Antibody replacements at the surface of YajC

The target was the YajC subunit of the preprotein translocase from Lactobacillaceae, possibly just one domain of it: MAKTNFEVGDSVTVKKTDLLPQGFEGTIGKVYENSILIEINPESVSDSRSEELHDLHGRIVIRKTEANKVEK

The starting binder was an antibody Fv: VH: EVQLVESGGGLVQPGGSLRLSCAASGFTLSKFQMHWVRQAPGKGLEWVAEFNLYWGFAYYADSVKGRFTISADTSKNTAYLQMNSLRAEDTAVYYCARGGRGFGQGPIIFGFVYWGQGTLVTVSS VL: DIQMTQSPSSLSASVGDRVTITCRASQSIDDDLAWYQQKPGKAPKLLIYSASTLQSGVPSRFSGSRSGTDFTLTISSLQPEDFATYYCQQNLSTPWTFGQGTKVEIK

Predicted structure:
């Protein structure tokens, strides 16, 4: 099975997380061994999570297995 | 060429107010995190504030919370630091700096690559 | 808040010396650390980011390393233009804390 190759600058979608149960899209800002830091697109999330997103700087660390690369 | 030019520094009495400007050229301000960093005479660097324009989020050091407000005018490509209730310990050279890029395409450098030349704020009776 | 403890606060060295400056984070910050150089009357200049990545245009005599929460800036052979004050900064979370600085002076 080929491993997904995530690189900084790639666009990704994430279906849902505890913080963002509706999912979101974003851009990879940093790649770790088993996870990625995603700069979240503000237009892909609702205002109901504004305080948490402020505390996270609009960023979230996601396991590589939970993200999907956007192909264009 | 990327440039940041601070202005608005000067002498002000304790309890007074001052607004600093950071005029940016060579890039679109709204694509980046913008920061203010200050340095008291003979002292080290102290991070003061950040504006994340693409979220509309502002962050402040505890030493300035409630007294300083960071903002921006995208039509002028300029960031601002409104400083109220100034104290003697706010005396410093104030730098603006460009931080990382948020959502979007392109390389991301974690660190402040571009700085202005600084503007001096003196708070004294 | 994450505290950055930088040492030494100053040092004297001769041209050609190997200079080592350390920074300790009060908690894990992964590789989220930058090093800056500042000369009197000038803005800081980014040297190293992500603990060990050399910024474009920075001479290769500068290097950075990490061991746990201990970070090191090394100048392999000190040059006259390297006499300056050096700062570390953690880039993990606000407040984006700087170390207190290390002044490198001519012996």
């Amino acid at each position: 099975m080929a491993k997904t190759n995530f690189e900084v600058g790639d666009s990704v979608t994430v279906k849902k997380t505890d913080l963002l149960p509706q999912g979101f899209e974003g851009t990879i800002g940093k790649v770790y061994e088993n996870s990625i830091l995603i700069e979240i697109n503000p237009e892909s999330v609702s205002d109901s999570r504004s305080e948490e997103l402020h505390d996270l700087h609009g960023r979230i660390v996601i396991r590589k297995t939970e993200a999907n690369k956007v192909e264009k | 060429e990327v440039q940041l030019v601070e202005s608005g520094g000067g002498l002000v009495q304790p309890g007074g107010s001052l607004r600093l400007s950071c005029a940016a050229s060579g890039f679109t301000l709204s694509k980046f995190q913008m920061h203010w960093v200050r340095q008291a005479p003979g002292k080290g660097l102290e991070w003061v504030a950040e504006f994340n324009l693409y979220w509309g989020f502002a962050y402040y050091a505890d030493s300035v919370k409630g007294r300083f407000t960071i903002s921006a005018d995208t039509s002028k490509n300029t960031a601002y630091l409104q400083m109220n209730s100034l104290r003697a310990e706010d005396t410093a050279v104030y730098y603006c700096a460009r931080g990382g890029r948020g959502f979007g395409q392109g390389p991301i450098i974690f660190g402040f690559v571009y700085w202005g030349q600084g503007t001096l704020v003196t708070v004294s009776s | 808040d994450i505290q950055m403890t930088q040492s030494p606060s100053s040092l004297s060295a001769s041209v050609g010396d190997r200079v080592t400056i350390t920074c300790r984070a009060s908690q894990s910050i992964d590789d989220d650390l930058a090093w800056y150089q500042q000369k009197p009357g000038k803005a800081p200049k980014l040297l190293i980011y992500s603990a060990s990545t050399l910024q474009s245009g920075v001479p290769s005599r500068f290097s950075g390393s990490r061991s746990g929460t201990d970070f090191t800036l090394t100048i392999s052979s000190l040059q006259p233009e390297d006499f300056a004050t050096y700062y570390c900064q953690q880039n993990l979370s606000t407040p984006w804390t700087f170390g207190q600085g290390t002044k490198v002076e001519i012996k």

Numbering is sequential along each chain. H: and L: mark the antibody's heavy and light chains, and residues without a prefix belong to the target. No binding was measured here; every structure and outcome is a prediction.

The site spanned strands, loops and helices. From CDR-H2, H:Trp55 lay against Ile40, Pro42, Val45, Leu53 and Gly58, while H:Phe57, H:Ala58 and H:Tyr59 gathered around His54. CDR-H3 met the strand residues Gly26, Thr27 and Gly29. H:Gln33 hydrogen-bonded to Arg59, L:Asp32 formed a salt bridge with Lys30, and L:Thr94 and L:Trp96 touched His57.

Each round modified the working design, the best one so far, and its replacements were discarded unless described as kept.

1. With H:F57K, H:R101S, H:F103P and H:G104T, the predicted hold on the target loosened greatly. H:Phe57 had rested on Leu53 and His54, and H:Phe103 on Gly26, Ile40 and Asn41. The variant could not be placed reliably, so its new contacts were unknown. Losing both rings was a plausible cause, as was disturbing the backbone hydrogen bond from H:Gly104 to Thr27.

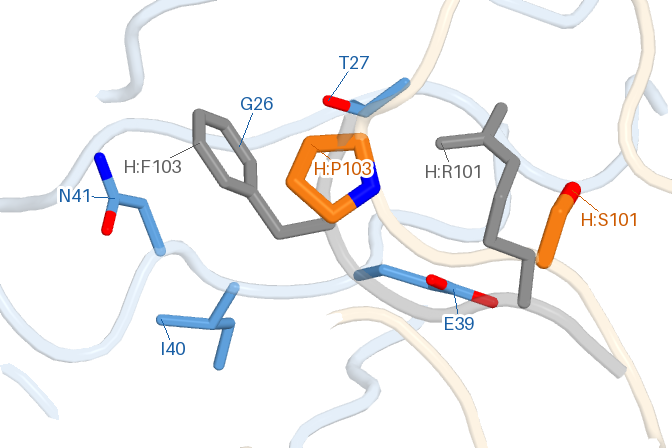
H:F103P and H:R101S near Gly26, Thr27, Glu39, Ile40 and Asn41, with old side chains gray, new ones orange and target residues blue. The close-ups each come from a single predicted structure, whose polar contacts are dashed; the description keeps to bonds found in a majority of the models.

2. Judged against the working design, H:N52Q, H:W55M, H:G102Y and H:I108L conferred much weaker predicted binding, with no dependable placement. H:Asn52 and H:Gly102 had made only marginal contact, and H:Ile108 had lain on Gly29. The main suspect was H:Trp55, since a slender methionine would struggle to cover the largely nonpolar patch beneath its broad indole.

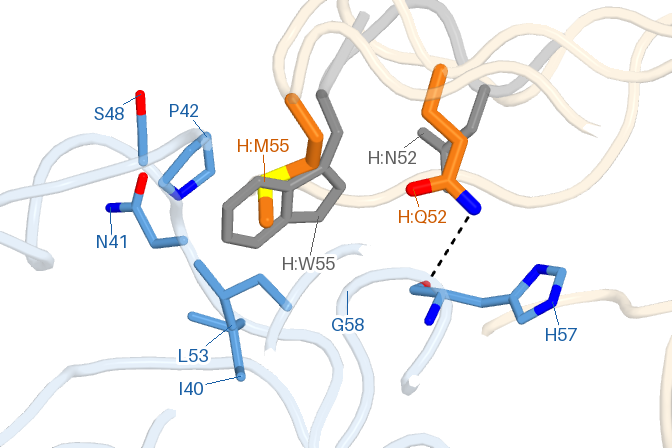
H:W55M and H:N52Q with Ile40, Pro42, Leu53, His57 and Gly58.

3. Consider H:W55H, H:A58N and H:Y59T, which together worsened modelled binding sharply and left the arrangement uncertain. Histidine offered a smaller, more polar ring than tryptophan. Threonine was probably too short to imitate H:Tyr59, which had lain against His54 and His57 and hydrogen-bonded to the His54 backbone.

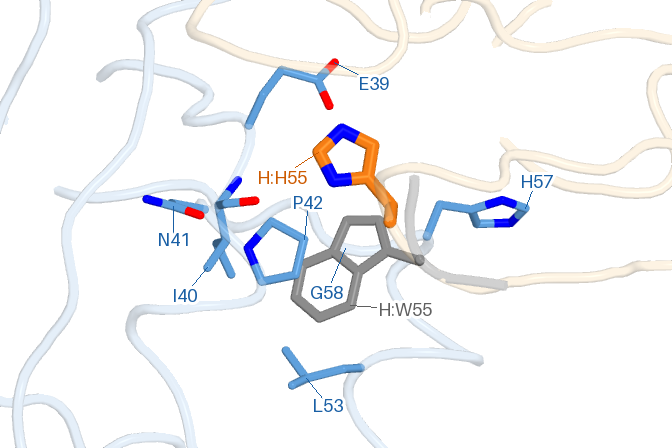
H:W55H, laid onto the earlier design's pose, beside Ile40, Pro42, Leu53 and Gly58.

4. With H:W55L, H:F57H, H:Y59L and H:F103N, the computed grip slackened severely, and no trustworthy complex emerged. Large aromatic residues had covered the surface from Gly26 across Ile40 to His54. Each became smaller or more polar, which probably reduced shape matching, although the individual costs could not be separated.

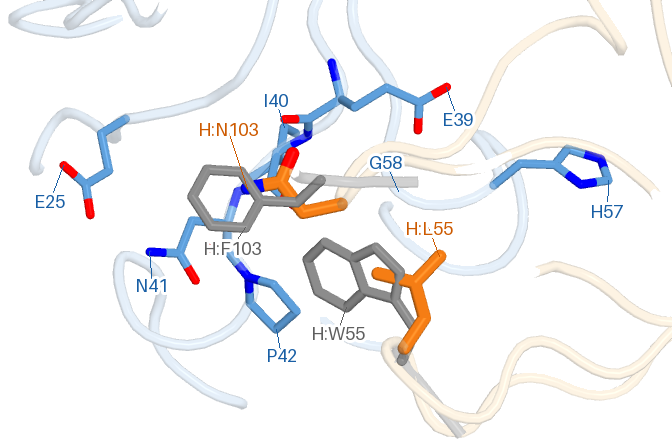
H:F103N and H:W55L, laid onto the earlier design's pose, near Glu39, Ile40, Asn41 and Pro42.

5. Against the working design, H:N52D, H:F103M and L:D31N gave greatly diminished predicted binding and no settled position. H:Asn52 had only grazed His57, and L:Asp31 had only grazed Lys30. The one substantial contact at stake belonged to H:Phe103, suggesting that a flexible hydrophobic chain substituted poorly for a flat ring, though both charge changes could also have mattered.

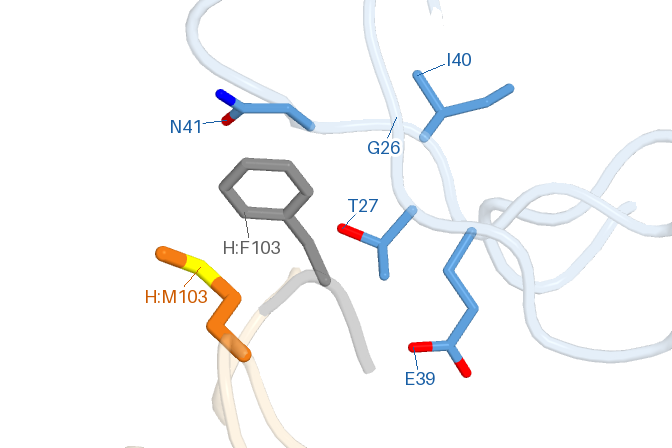
H:F103M among Gly26, Thr27, Glu39, Ile40 and Asn41.

6. Next came H:Y54I, H:F57L and H:G104I, which lowered expected binding steeply and yielded no credible docking. H:Tyr54 had merely brushed Glu39 and Pro42. The likelier costs were removing the ring over Leu53 and His54, and forcing a branched residue into the glycine position whose backbone bonded to Thr27.

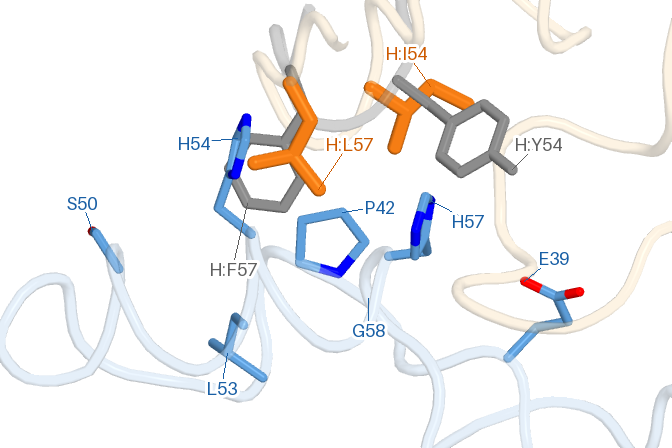
H:F57L and H:Y54I, laid onto the earlier design's pose, with Glu39, Pro42, Leu53 and His54.

7. With H:N52D, H:F57T and H:F110E, the modelled hold became far looser, and the binder's position was unresolved. Threonine offered little surface to replace H:Phe57 against Leu53 and His54. H:Phe110 had no steady target contact, but a charge there might have unsettled CDR-H3 itself.

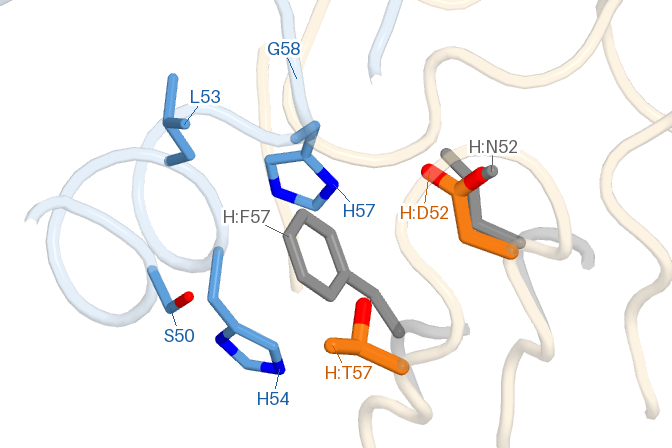
H:F57T and H:N52D, laid onto the earlier design's pose, near Leu53, His54 and His57.

8. Judged against the working design, H:F32Y, H:Y54V, H:F103Y and H:I108Q conferred greatly improved predicted binding. H:Tyr103 retained the phenylalanine's contacts and extended them to Thr27 and Glu39. H:Val54 settled against Pro42, which tyrosine had only skimmed. H:Gln108 stayed on Gly29 and hydrogen-bonded to Glu39, something an isoleucine side chain cannot do. H:Phe110 gained contact with Leu37, while position H:32 still had no steady partner. Closer fit and added polar bonding probably shared the credit, and all four replacements were kept.

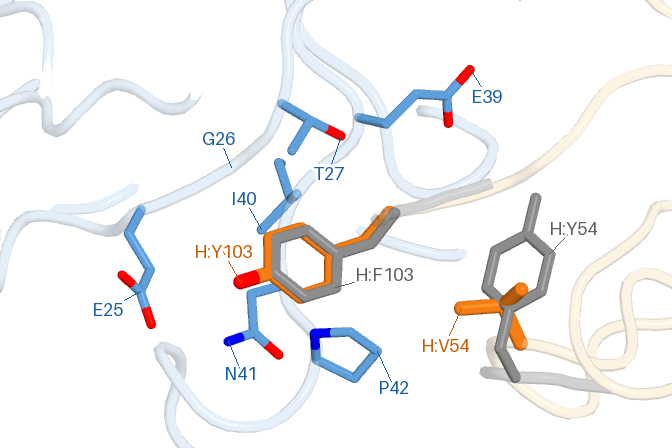
H:F103Y and H:Y54V with Gly26, Thr27, Glu39, Ile40, Asn41 and Pro42.

9. Consider H:A58T, H:R101G and L:N91G, which improved computed binding and were all kept. Their own contacts explained little: H:Thr58 preserved the backbone hydrogen bond to His54, H:Gly101 hardly met the target, and L:Gly91 made no steady contact. Elsewhere, H:Pro107 gained contact with Val8, and H:Gln108 traded its Glu39 hydrogen bond for one to Lys30 and a backbone pairing with Gly29. The H:Gln33 bond to Arg59 and a contact between H:Phe110 and Gly29 were lost. The glycines may have let CDR-H3 reseat along the strand.

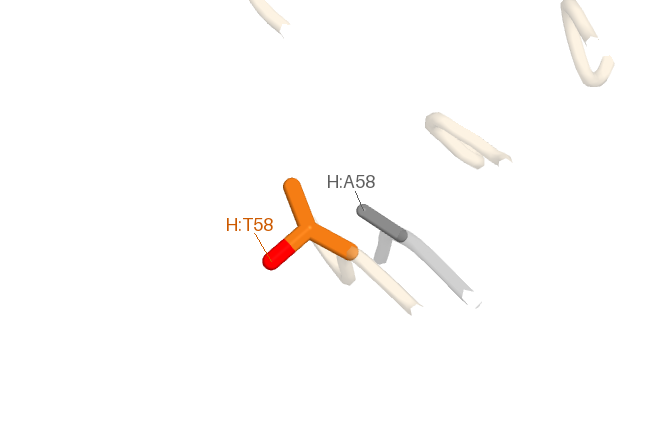
H:A58T, with no target residue close enough to be drawn.

10. With H:N52I, H:Y59I, H:G101A and H:G106S, the predicted hold weakened drastically, leaving no reliable model of the complex. By now H:Tyr59 hydrogen-bonded to His57 as well as to the His54 backbone, and isoleucine had neither its hydroxyl nor its ring. The other positions had been peripheral, although replacing two glycines may have constrained CDR-H3.

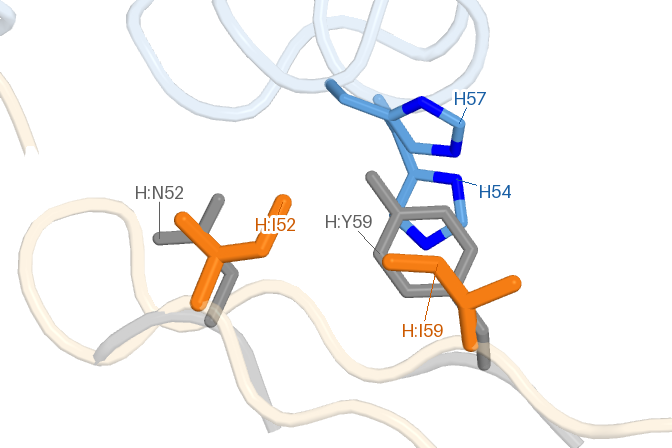
H:Y59I and H:N52I beside His54 and His57.

11. Relative to the working design, H:G56L, H:Y59R, H:Y103Q and H:G104R gave far poorer modelled binding and an indeterminate pose. H:Tyr103 had combined broad contact with a hydrogen bond to Asn41, much as H:Tyr59 did at the histidines. Glutamine and arginine can form hydrogen bonds, but may have lacked the rigid shape these sites suited. The glycine bonded to Thr27 was also lost.

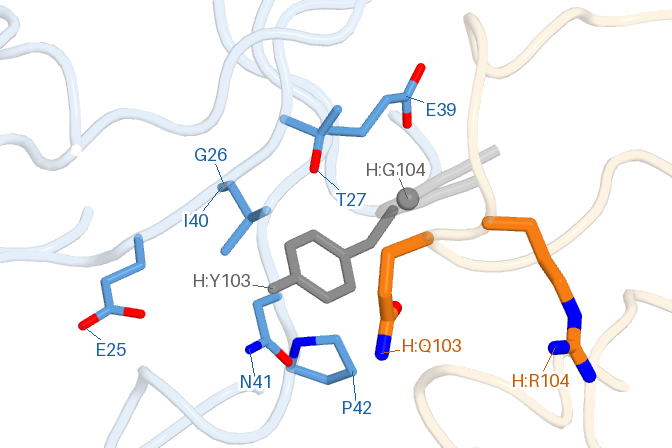
H:Y103Q and H:G104R near Gly26, Thr27, Glu39, Ile40 and Asn41.

12. Then came H:W55F, H:F57K, H:Y103M and H:P107E, which cut expected binding heavily and could not be docked convincingly. Phenylalanine preserved aromatic character but offered less area than H:Trp55, whose contacts now included Ser48. Charges also replaced nonpolar residues facing Leu53 and Val8, and the ring at Asn41 was gone, so phenylalanine could not be judged alone.

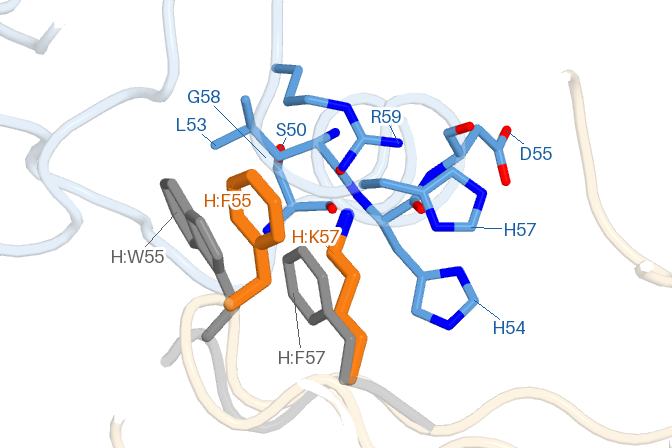
H:W55F and H:F57K, laid onto the earlier design's pose, with Leu53, His54, His57 and Gly58.

13. With H:G56R, H:G101D and H:Y103I, the predicted hold loosened. H:Ile103 kept none of the tyrosine's steady contacts, and H:Asp101 found no partner. H:Arg56, replacing a glycine with no steady contact, came close to Arg49, where like charges probably repelled. H:Gln108 also lost Lys30 and Leu37, and a renewed contact between L:Thr94 and His57 apparently did not compensate.

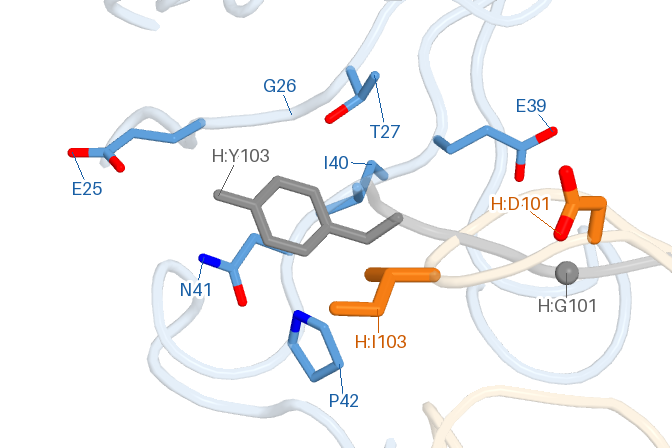
H:Y103I and H:G101D near Gly26, Thr27, Glu39, Ile40 and Asn41.

14. Judged against the working design, H:V54W, H:W55T and H:F57V conferred much diminished computed binding, without a dependable placement. Tryptophan may have crowded Pro42, where valine had fitted. The small branched residues probably left bare the surface around Ile40, Leu53 and His54, and moving the indole one position along did not rescue the design.

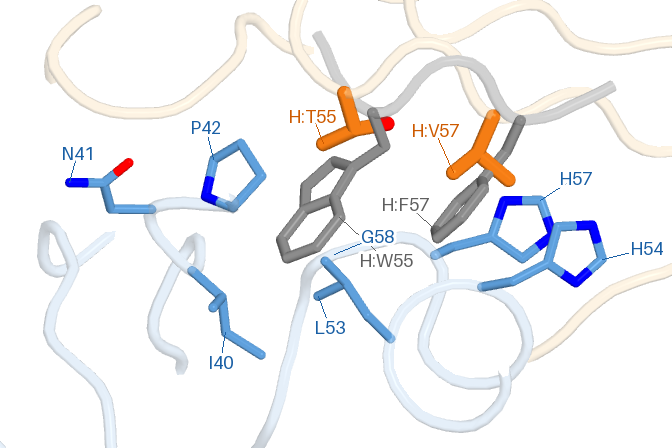
H:W55T and H:F57V with Ile40, Pro42, Leu53 and His54.

15. Consider H:Y59T, H:Q108R and L:D32E, which worsened predicted binding greatly and left the complex ill defined. H:Gln108 had lain among Gly29, Lys30, Leu37 and Arg59, so arginine would have brought positive charge to an already positive area. Glutamate kept the charge of L:Asp32 but may have altered the geometry of its Lys30 salt bridge. The tyrosine at the histidines was removed again too.

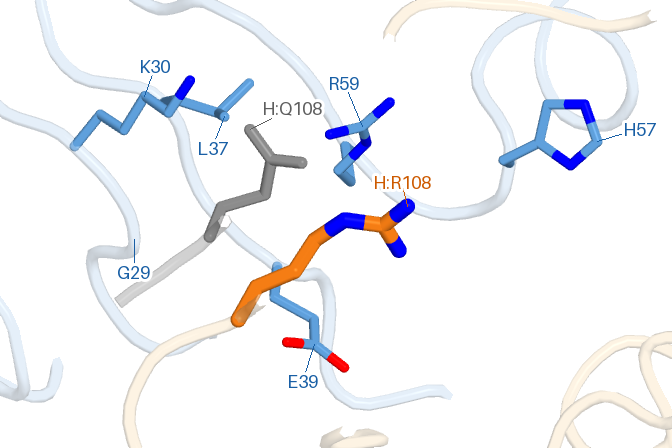
H:Q108R among Gly29, Lys30, Leu37, Glu39 and Arg59.

16. With H:E50I, H:V54E and H:Y103V, the modelled grip loosened greatly, and the antibody adopted a different pose. H:Glu54 only grazed Asp18, and H:Val103 only brushed Leu19, Val61 and Ile62. Position H:50 lost its faint contact with His57. Giving up the fit at Pro42 and the tyrosine at Asn41 probably undermined the original arrangement.

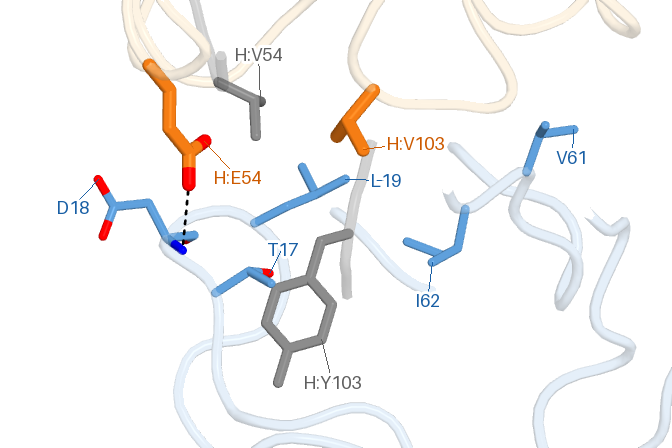
H:Y103V and H:V54E, with the old binder laid onto the new pose, near Asp18, Leu19, Val61 and Ile62.

17. Compared with the working design, H:F57M, H:G102Y and H:G104R gave much weaker expected binding and no secure placement. Methionine stayed hydrophobic but lacked the flat face that had met Leu53 and His54. Bulky residues on both sides of H:Tyr103 may also have distorted the loop and its backbone bond to Thr27.

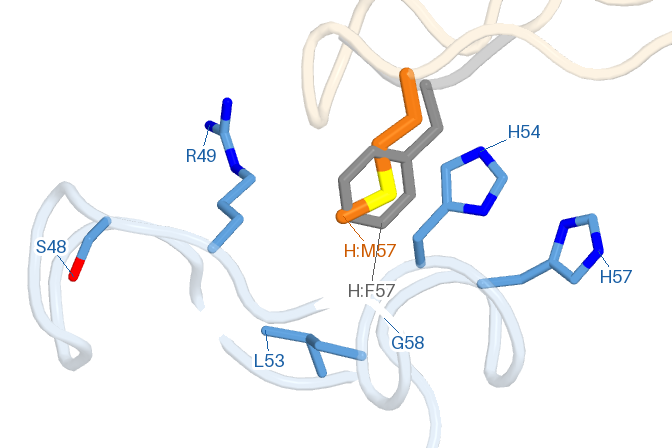
H:F57M beside Arg49, Leu53, His54 and His57.

18. Consider H:F57L, H:Y59L, H:G102S and H:G106M, which sharply reduced computed binding and left the orientation in doubt. The leucines removed both rings at His54, along with the tyrosine's hydrogen bonds, suggesting that hydrophobicity alone was insufficient. The glycines had only skirted the target but might have supported the loop's shape.

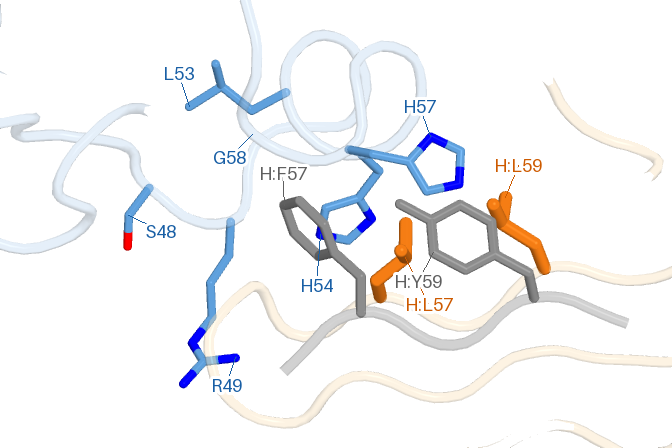
H:F57L and H:Y59L with Leu53, His54, His57 and Gly58.

The best design overall came from round 9 and carried H:F32Y, H:Y54V, H:A58T, H:R101G, H:F103Y, H:I108Q and L:N91G. It was predicted to bind far better than the start, with moderate confidence in its interface.

Its sequence was: VH: EVQLVESGGGLVQPGGSLRLSCAASGFTLSKYQMHWVRQAPGKGLEWVAEFNLVWGFTYYADSVKGRFTISADTSKNTAYLQMNSLRAEDTAVYYCARGGGGYGQGPQIFGFVYWGQGTLVTVSS VL: DIQMTQSPSSLSASVGDRVTITCRASQSIDDDLAWYQQKPGKAPKLLIYSASTLQSGVPSRFSGSRSGTDFTLTISSLQPEDFATYYCQQGLSTPWTFGQGTKVEIK

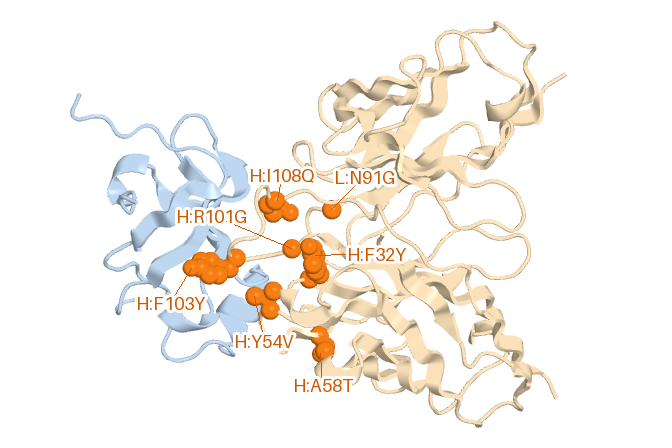
The whole final complex, with the target pale blue, the binder pale orange and side chains that differ from the start as orange spheres.

For this target, the predictions favored large aromatic side chains at four positions: H:Trp55 over Ile40 and Pro42, H:Phe57 against Leu53 and His54, H:Tyr59 at His54 and His57, and H:Tyr103 between Gly26 and Asn41, with both tyrosines also forming hydrogen bonds. Around these, they favored compact H:Val54 at Pro42, H:Pro107 at Val8, neutral polar H:Gln108 along Gly29 and Lys30, acidic L:Asp32 opposite Lys30, and aromatic L:Trp96 at His57. Backbone bonds from H:Thr58 to His54 and from H:Gly104 to Thr27 completed the interface.

Because replacements always came in groups, these preferences remained inferences. The predictions argued against exchanging those rings for smaller or flexible side chains, adding bulk at the CDR-H3 glycines, and placing positive charge near Arg49, Lys30 or Arg59.